Side-chain replacements in a minibinder against a putative metal-dependent hydrolase

The target was a putative metal-dependent hydrolase from an Anaerolineae bacterium.

Target sequence: MPTTHTPEQRQTIIARLRRFPDEWEKLVTGLSEHELYTAFIPNEWSVAQNVHHVPDSHMNAYIRTRLILTEDRPTVKPYDQGAWAKLADYKLPIEPSLSILRNLHVRWCALLDSLSAADFARVGLHPEIGEITIDDILKIYNEHCDAHIEQVTRTLAAGRK

Starting binder: MSEPRRELRRHERQQRRLRRRVRRSNSSDEFGGARHFLGKIDELLAELEAAIARGDRAAARQAIYEIKLYRFFNGPPPDR

Predicted structure:
């Protein structure tokens, strides 16, 4: 049931995670205040909300990776991304969140590069899902990068009308 | 009906409820990313339905696992 990647698939995903902060910064550097903070699509986040959200999400993945490596079947706790996006620091300029993401991915990718096949098969536990592996985290967060690039791209396109 | 068919129906009901909530909401902050989330779950539900139709039990179980996994990492908190 949990995902199992080949070594080549893992290397491809890790390389993508390593490049992602640069790709992300290119999308949002130089945008105006209006482009950053306007929610151009009803019921969807602004660009700035996406920029603050991504390091929040990836920080959870980073911590879960470390817990799975150092504990015996630790509980994997969810978080409420919508509730986090309402906190006051989502009104900040985007630069602190870009900095967090860049350095978070430096450490996260270095850790992932060091792992054996047995390490990628280690499990955390979720009461409803069952066992979740580091390979599952890789799959989900590789897709997460694409999803937020798409969301920002679509939001900016809606704003250029 | 079989277990994969029951899971399909369960997740389809959840999708309908979330779409109604998104349609009625005037607050962008509560449902940030909801349209993308709904689209991804729709893709996974289509994969589940296709696996059921061809009788591929392993693919159906995998699609159910991936739906639950995606909801855990990217979805709103579970209903209470």
């Amino acid at each position: 049931m949990p995902t199992t990647h080949t070594p080549e698939q893992r290397q491809t995903i890790i390389a993508r995670l390593r490049r992602f902060p640069d790709e992300w910064e290119k999308l949002v550097t130089g945008l105006s205040e209006h482009e950053l903070y306007t929610a151009f699509i009803p019921n969807e986040w602004s660009v700035a909300q996406n920029v603050h959200h991504v390091p929040d999400s990836h920080m959870n993945a980073y911590i879960r990776t470390r817990l799975i490596l150092t504990e015996d079947r630790p509980t994997v706790k969810p978080y409420d991304q919508g509730a986090w996006a309402k906190l006051a620091d989502y009104k900040l300029p985007i630069e602190p969140s870009l900095s967090i993401l860049r350095n978070l991915h430096v450490r996260w990718c270095a850790l992932l590069d060091s792992l054996s096949a047995a390490d990628f098969a280690r499990v955390g536990l979720h009461p409803e899902i069952g066992e979740i592996t580091i390979d599952d985290i890789l799959k989900i967060y590789n897709e997460h990068c694409d999803a937020h690039i798409e969301q920002v791209t679509r939001t900016l396109a809606a704003g250029r009308k | 009906m079989s277990e994969p068919r029951r899971e399909l129906r369960r997740h389809e009901r959840q999708q309908r409820r979330l779409r109604r909530r998104v349609r009625r909401s005037n607050s962008s902050d509560e449902f940030g990313g909801a349209r993308h989330f709904l689209g991804k779950i729709d893709e996974l539900l289509a994969e589940l339905e296709a696996a059921i139709a061809r009788g591929d039990r392993a693919a159906a179980r995998q699609a159910i696992y991936e739906i639950k996994l995606y909801r855990f990492f990217n979805g709103p908190p579970p209903d209470r």

All structures and binding outcomes described here were predicted by computation, and none was measured in an assay.

The first mutant had arginine in place of the binder's Asn26 and serine in place of Asn74. Loop residue Asn26 had grazed the target's Asn43, and Asn74, in the third helix, had made a backbone hydrogen bond to the target's Gln81. Predicted binding was essentially unchanged, leaving the starting design as the incumbent. Both new residues made only faint contact, and the bond from position 74 disappeared, suggesting that it was dispensable.

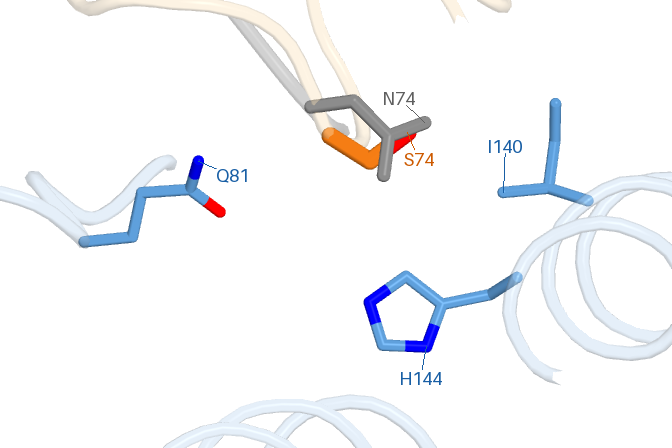
Serine in place of Asn74 near the target's Gln81, Ile140 and His144, with the old side chain gray, the new one orange and target residues blue. These views use one predicted model apiece and draw its polar contacts as dashes; the text follows the consensus of the predictions, so the two can differ.

Phenylalanine was next put in place of Glu66, a third-helix residue that only brushed the target's Lys139. Predicted affinity rose, and this mutant became the incumbent. The ring lay against Lys139, while the binder's Tyr70 gained contact with the target's Ile140 and a hydrogen bond to its Glu143. Covering the lysine's hydrocarbon stem was probably worth more than a loose pairing of charges.

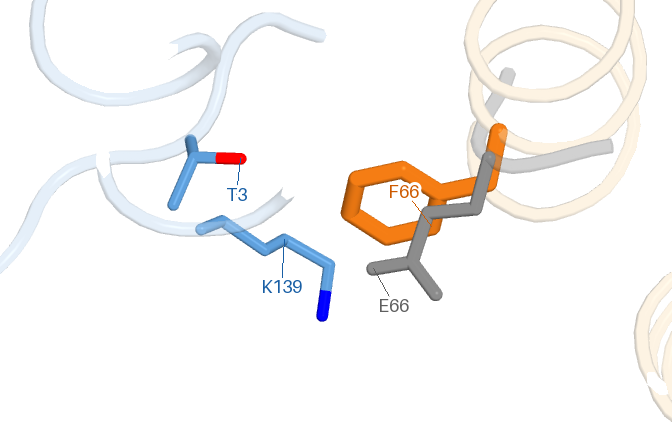
Phenylalanine in place of Glu66, with the target's Thr3 and Lys139.

One mutant combined arginine in place of Gly33, glutamine in place of Phe66, glutamate in place of Lys68 and histidine in place of Phe72. Gly33 had skimmed the target's Trp45, Gln81 and Gln151, Phe66 had covered its Lys139, and Lys68 had met its Ile129. Phe72 had nestled among target residues including Val76, Pro78, His126, Ile129 and Ile132. Computed binding went down sharply, and the incumbent stayed. No reliable complex was predicted. A more polar ring in that largely nonpolar pocket was one plausible cause among several.

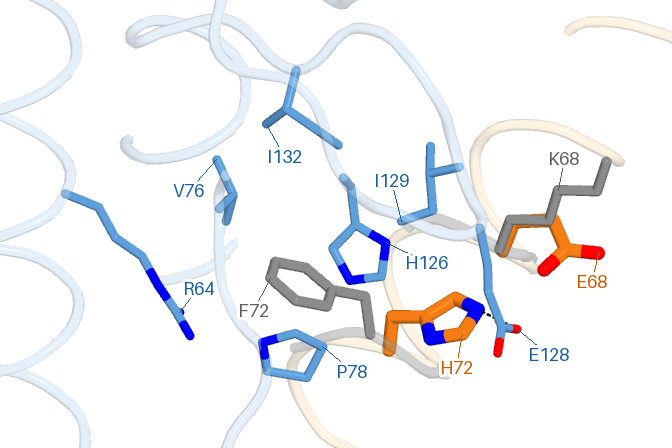
Histidine in place of Phe72 and glutamate in place of Lys68, with target residues including Pro78, His126, Glu128 and Ile129.

Leucine was tried in place of Pro76, a binder loop residue with no lasting target contact. Predicted affinity held level, and the incumbent was kept. The leucine only grazed the target's Gln81, apparently burying too little surface to matter.

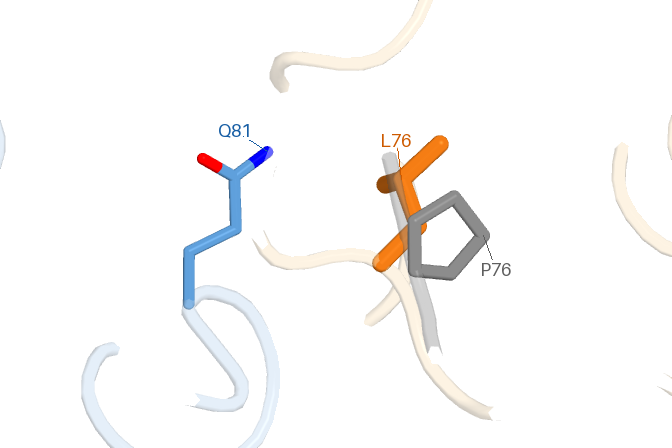
Leucine in place of Pro76, beside the target's Gln81.

Leucine in place of Pro76 then returned alongside tyrosine in place of His11, asparagine in place of Ser28 and glutamate in place of Asp29. His11, in the first helix, had no steady contact. Both loop residues 28 and 29 had made backbone hydrogen bonds to the target's Trp45; Ser28 also touched its Asn43, and Asp29 its Gln49 and Lys86. Predicted binding was improved, and all four replacements entered the incumbent. Asn28 added hydrogen bonds to the target's Glu44 backbone and Gln49, the latter previously Asp29's partner. Glu29 rested on the target's Ala85 and Lys86, and the binder's Gly75 bonded to the backbone of its Gln81. The richer loop network offered a likely explanation, though no single replacement could be credited.

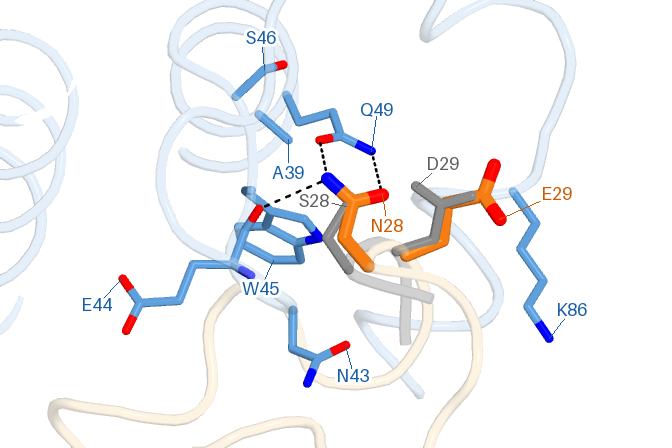
Asparagine in place of Ser28 and glutamate in place of Asp29, with the target's Asn43 to Ser46, Gln49 and Lys86.

Glutamine was placed at two positions, in place of Ala34, a second-helix residue just touching the target's Gln81, and of Phe66, which covered its Lys139. Predicted affinity fell, so neither was kept. Gln34 remained peripheral, and Gln66 hydrogen-bonded to Lys139, but the binder's Tyr70 lost contact with that lysine. This was consistent with a preference there for nonpolar cover.

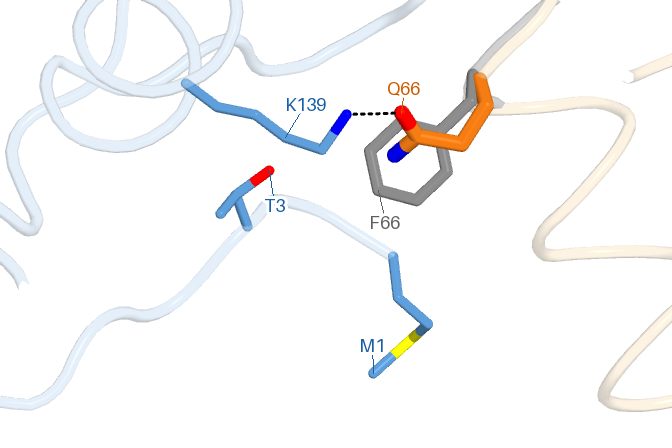
Glutamine in place of Phe66, with the target's Met1, Thr3 and Lys139.

The next mutant had leucine in place of Glu30 and isoleucine in place of Arg35. Loop residue Glu30 had brushed the target's Gly82 and Lys86, while Arg35, in the second helix, had formed a salt bridge with its Glu44 despite lying against its similarly charged Arg154. Computed binding dropped steeply, and the incumbent stood. Ile35 still touched Glu44 but could not pair with its charge, and the backbone-to-backbone bonds of the binder's Gly32 and Gly75 vanished. Losing the bridge may have loosened the surrounding interface.

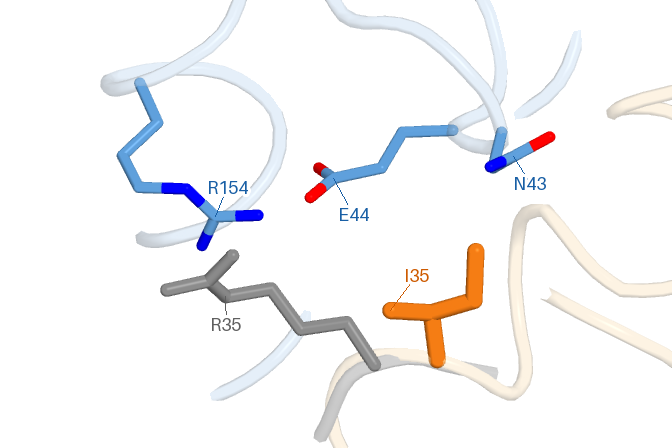
Isoleucine in place of Arg35, with the target's Asn43, Glu44 and Arg154.

Alanine in place of Arg35, the partner of the target's Glu44, was paired with glutamine in place of Glu29, which contacted its Trp45, Ala85 and Lys86. Predicted binding was greatly reduced, and the mutant was discarded. Ala35 scarcely reached the target, and Gln29 kept only the Lys86 contact. Each replacement removed a charge facing an opposite one, so either could have contributed.

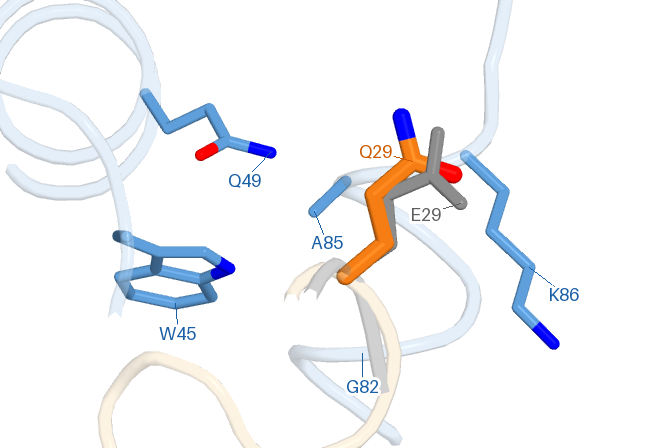
Glutamine in place of Glu29, with the target's Trp45, Gln49, Ala85 and Lys86.

Phenylalanine was introduced in place of His36, which leaned on the target's Ala147, with methionine in place of Leu69, a third-helix residue set against its Ile132, Asp136 and Ile140. Computed binding hardly moved, and the incumbent remained. Phe36 additionally reached the target's Glu143 and Met69 its Ile129, while some contacts elsewhere were lost. Methionine's flexible, nonpolar chain seemed an adequate substitute for leucine.

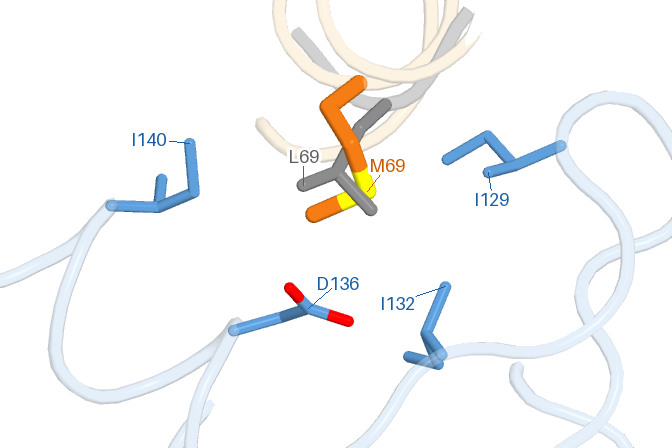
Methionine in place of Leu69, with the target's Ile129, Ile132, Asp136 and Ile140.

In the first helix, alanine went in place of Val22, which grazed the target's Asn43, and valine in place of Arg23, which had no steady contact. Predicted affinity fell a long way, and both were dropped. Neither new residue touched the target consistently, and the contacts did not explain the loss.

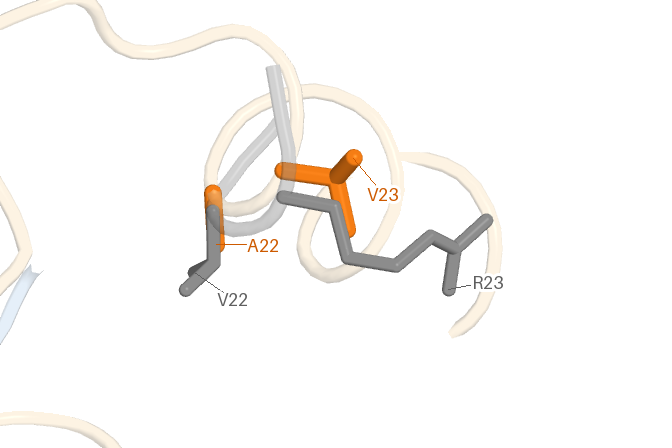
Alanine in place of Val22 and valine in place of Arg23, with no target residue near enough to draw.

Another mutant carried lysine in place of Arg35, which bridged to the target's Glu44, and histidine in place of Leu69, which covered its Ile132 and Ile140. Computed binding went far down, leaving the incumbent in place. The binder had no dependable modelled position. Histidine probably suited the isoleucines poorly, although the lysine may also have been responsible.

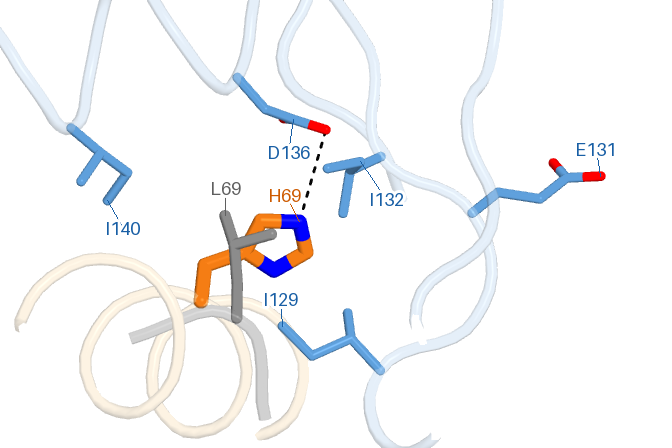
Histidine in place of Leu69, with the target's Ile129, Ile132, Asp136 and Ile140.

Lysine in place of Arg35 was also combined with methionine in place of Gln14, serine in place of Asn28 and alanine in place of Glu49. The binder's Gln14 and Glu49 had no steady target contact, whereas Asn28 bonded to the target's Glu44, Trp45 and Gln49, and Arg35 paired with that same glutamate. Predicted binding was severely reduced, and nothing was carried forward. Ser28 lost the bond to the Glu44 backbone, and Lys35 formed no salt bridge yet stayed near the target's Arg154. Positive charge alone seemed insufficient, perhaps because the bridge needed arginine's reach and broad guanidinium group.

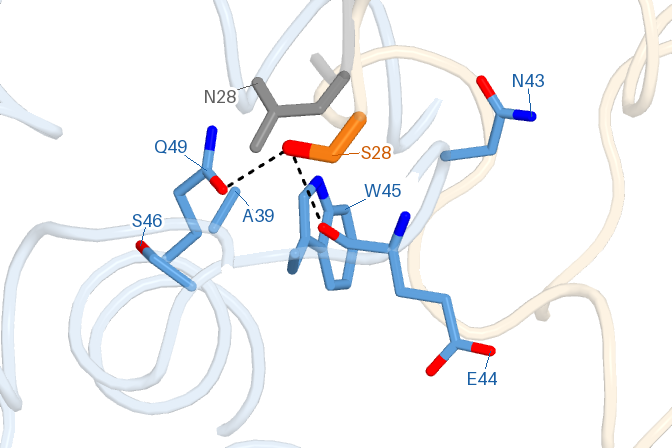
Serine in place of Asn28, with the target's Asn43 to Ser46 and Gln49.

Leucine was then set in place of Ala34 and alanine in place of Asn74. Both old residues adjoined the target's Gln81, Ala34 lightly and Asn74 through a backbone hydrogen bond. Computed binding went up, making this mutant the incumbent. The new residues only brushed Gln81, but the binder's Phe37 gained contact with the target's Ile140. The benefit may have been indirect, since leucine and alanine both favor helices, but their contributions could not be separated.

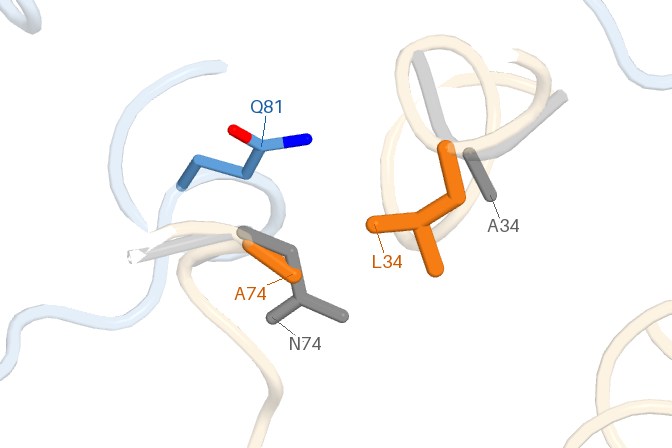
Alanine in place of Asn74 and leucine in place of Ala34, near the target's Gln81.

The following mutant had methionine in place of Arg35, alanine in place of Lys40, valine in place of Leu69 and serine in place of Phe73. Arg35 had paired with the target's Glu44 and Lys40 had skimmed its Glu143, while Leu69 and Phe73 together covered its Ile132, Ile137, Ile140 and Tyr141. Predicted affinity plunged, and the incumbent was retained. No credible complex emerged, plausibly because the salt bridge and much nonpolar bulk were removed together.

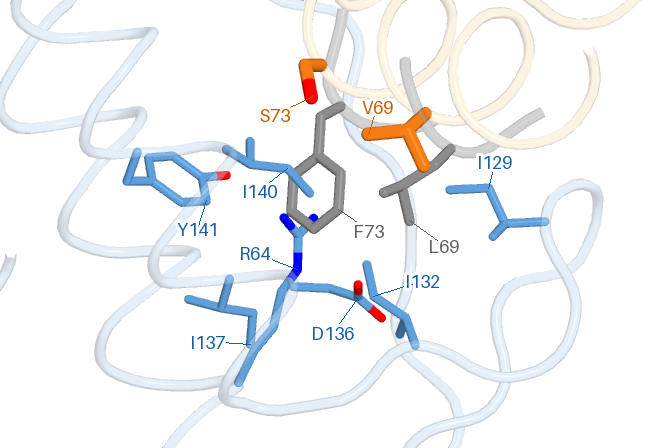
Serine in place of Phe73 and valine in place of Leu69, with the target's Ile132, Ile137, Ile140 and Tyr141.

Arginine was tested in place of Pro78, which lay in the binder's tail and grazed the target's Asp80. Predicted binding stayed about the same, and the proline was kept. Arg78 also barely reached Asp80, suggesting that a nearby opposite charge offered little without a settled pairing.

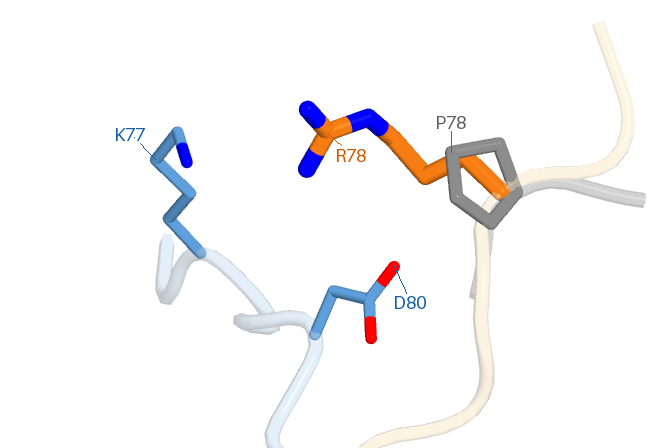
Arginine in place of Pro78, with the target's Lys77 and Asp80.

Arginine was likewise put in place of Phe37, a second-helix residue resting on the target's Ile140 and His144. Computed binding went down, so the incumbent held. Arg37 made only slight contact with either residue. Because this replacement stood alone, it supported the inference that the patch preferred a nonpolar ring to a charged chain.

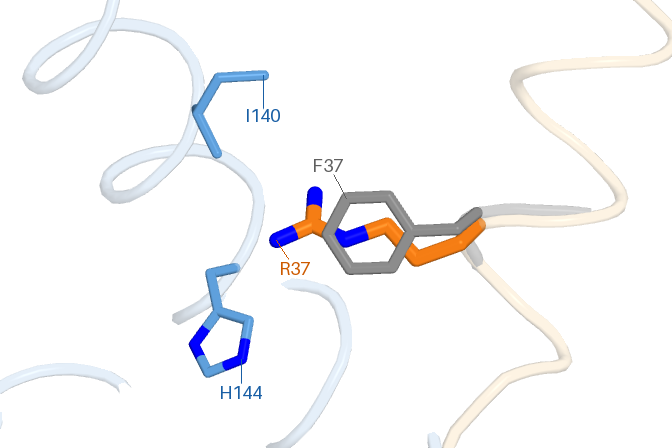
Arginine in place of Phe37, with the target's Ile140 and His144.

Tyrosine was introduced in place of both Gly32 and Pro78. The loop glycine had made backbone hydrogen bonds to the target's Trp45 and Gln151, and the proline had brushed its Asp80. Predicted affinity fell heavily, and the mutant was set aside. Tyr78 reached the target's His126 and Glu128, but Tyr32 had no steady contact, and the binder's Asn28 lost hold of the target's Asn43 and Glu44. The loop probably needed glycine's small size or backbone freedom to sit closely.

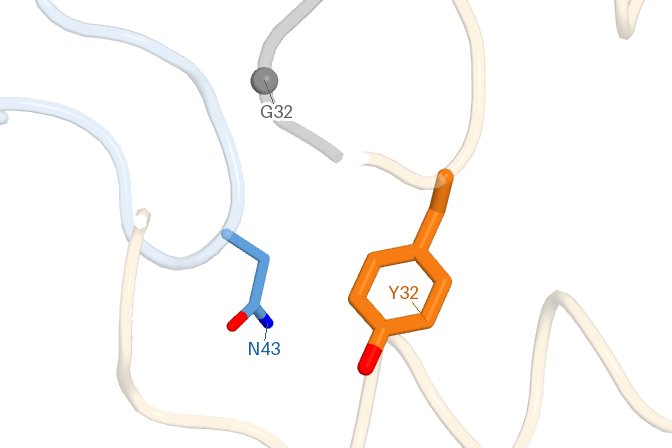
Tyrosine in place of Gly32 near the target's Asn43, with the old binder superimposed on the new pose.

Lysine in place of Glu29 was combined with methionine in place of Phe73. Glu29 had contacted the target's Trp45 and Lys86, and Phe73 its Ile132, Ile137, Ile140 and Tyr141. Predicted binding was much reduced, and the incumbent was unchanged. Lys29 lost contact with Lys86, as expected of like charges, and Met73 shifted toward the target's His144, leaving Ile132 and Ile137. Repulsion and poorer filling of the pocket could each have mattered.

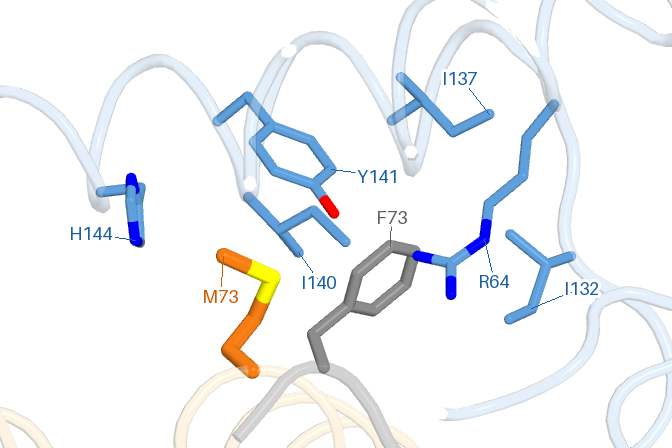
Methionine in place of Phe73, with the target's Ile132, Ile137, Ile140, Tyr141 and His144.

The best design overall carried Tyr11, Asn28, Glu29, Leu34, Phe66, Ala74 and Leu76. Its predicted binding was far better than the starting design's, and its interface was modelled with confidence.

Final binder: MSEPRRELRRYERQQRRLRRRVRRSNSNEEFGGLRHFLGKIDELLAELEAAIARGDRAAARQAIYFIKLYRFFAGLPPDR

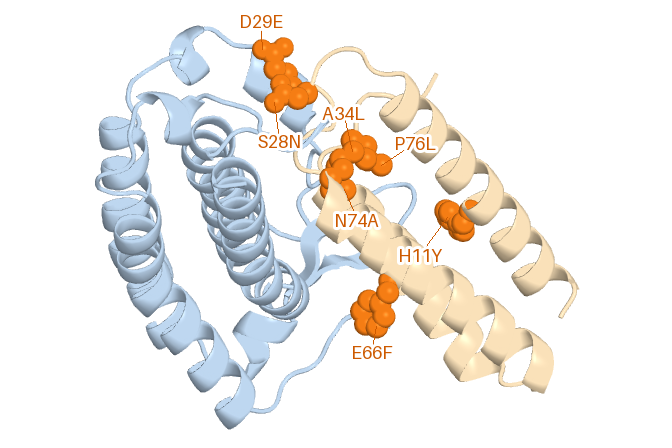
The final complex, with the target pale blue, the binder pale orange and side chains that differ from the start as orange spheres.

Taken together, the predictions favored a binder that held two kinds of surface. On the largely nonpolar one, they favored phenylalanine at binder position 37 against the target's Ile140 and His144, and at 66 over its Lys139, the two choices supported by single replacements. Combined mutants pointed to leucine or methionine at 69 and phenylalanine at 72 and 73, around the target's Ile129, Ile132, Ile137 and Ile140. The binder's Tyr65 and Tyr70, never varied, added packing and hydrogen bonds to the target's Asp136 and Glu143.

On the polar surface around the target's Glu44, Trp45 and Lys86, the predictions favored asparagine at binder position 28, an acidic residue at 29, glycine at 32 and arginine at 35. Every mutant lacking Arg35 suffered a large predicted loss, although each also carried other replacements. The predictions weighed against polar or smaller side chains on the nonpolar surface, bulk at 32 and positive charge at 29, and they showed no gain from the lone replacements at tail positions 76 and 78.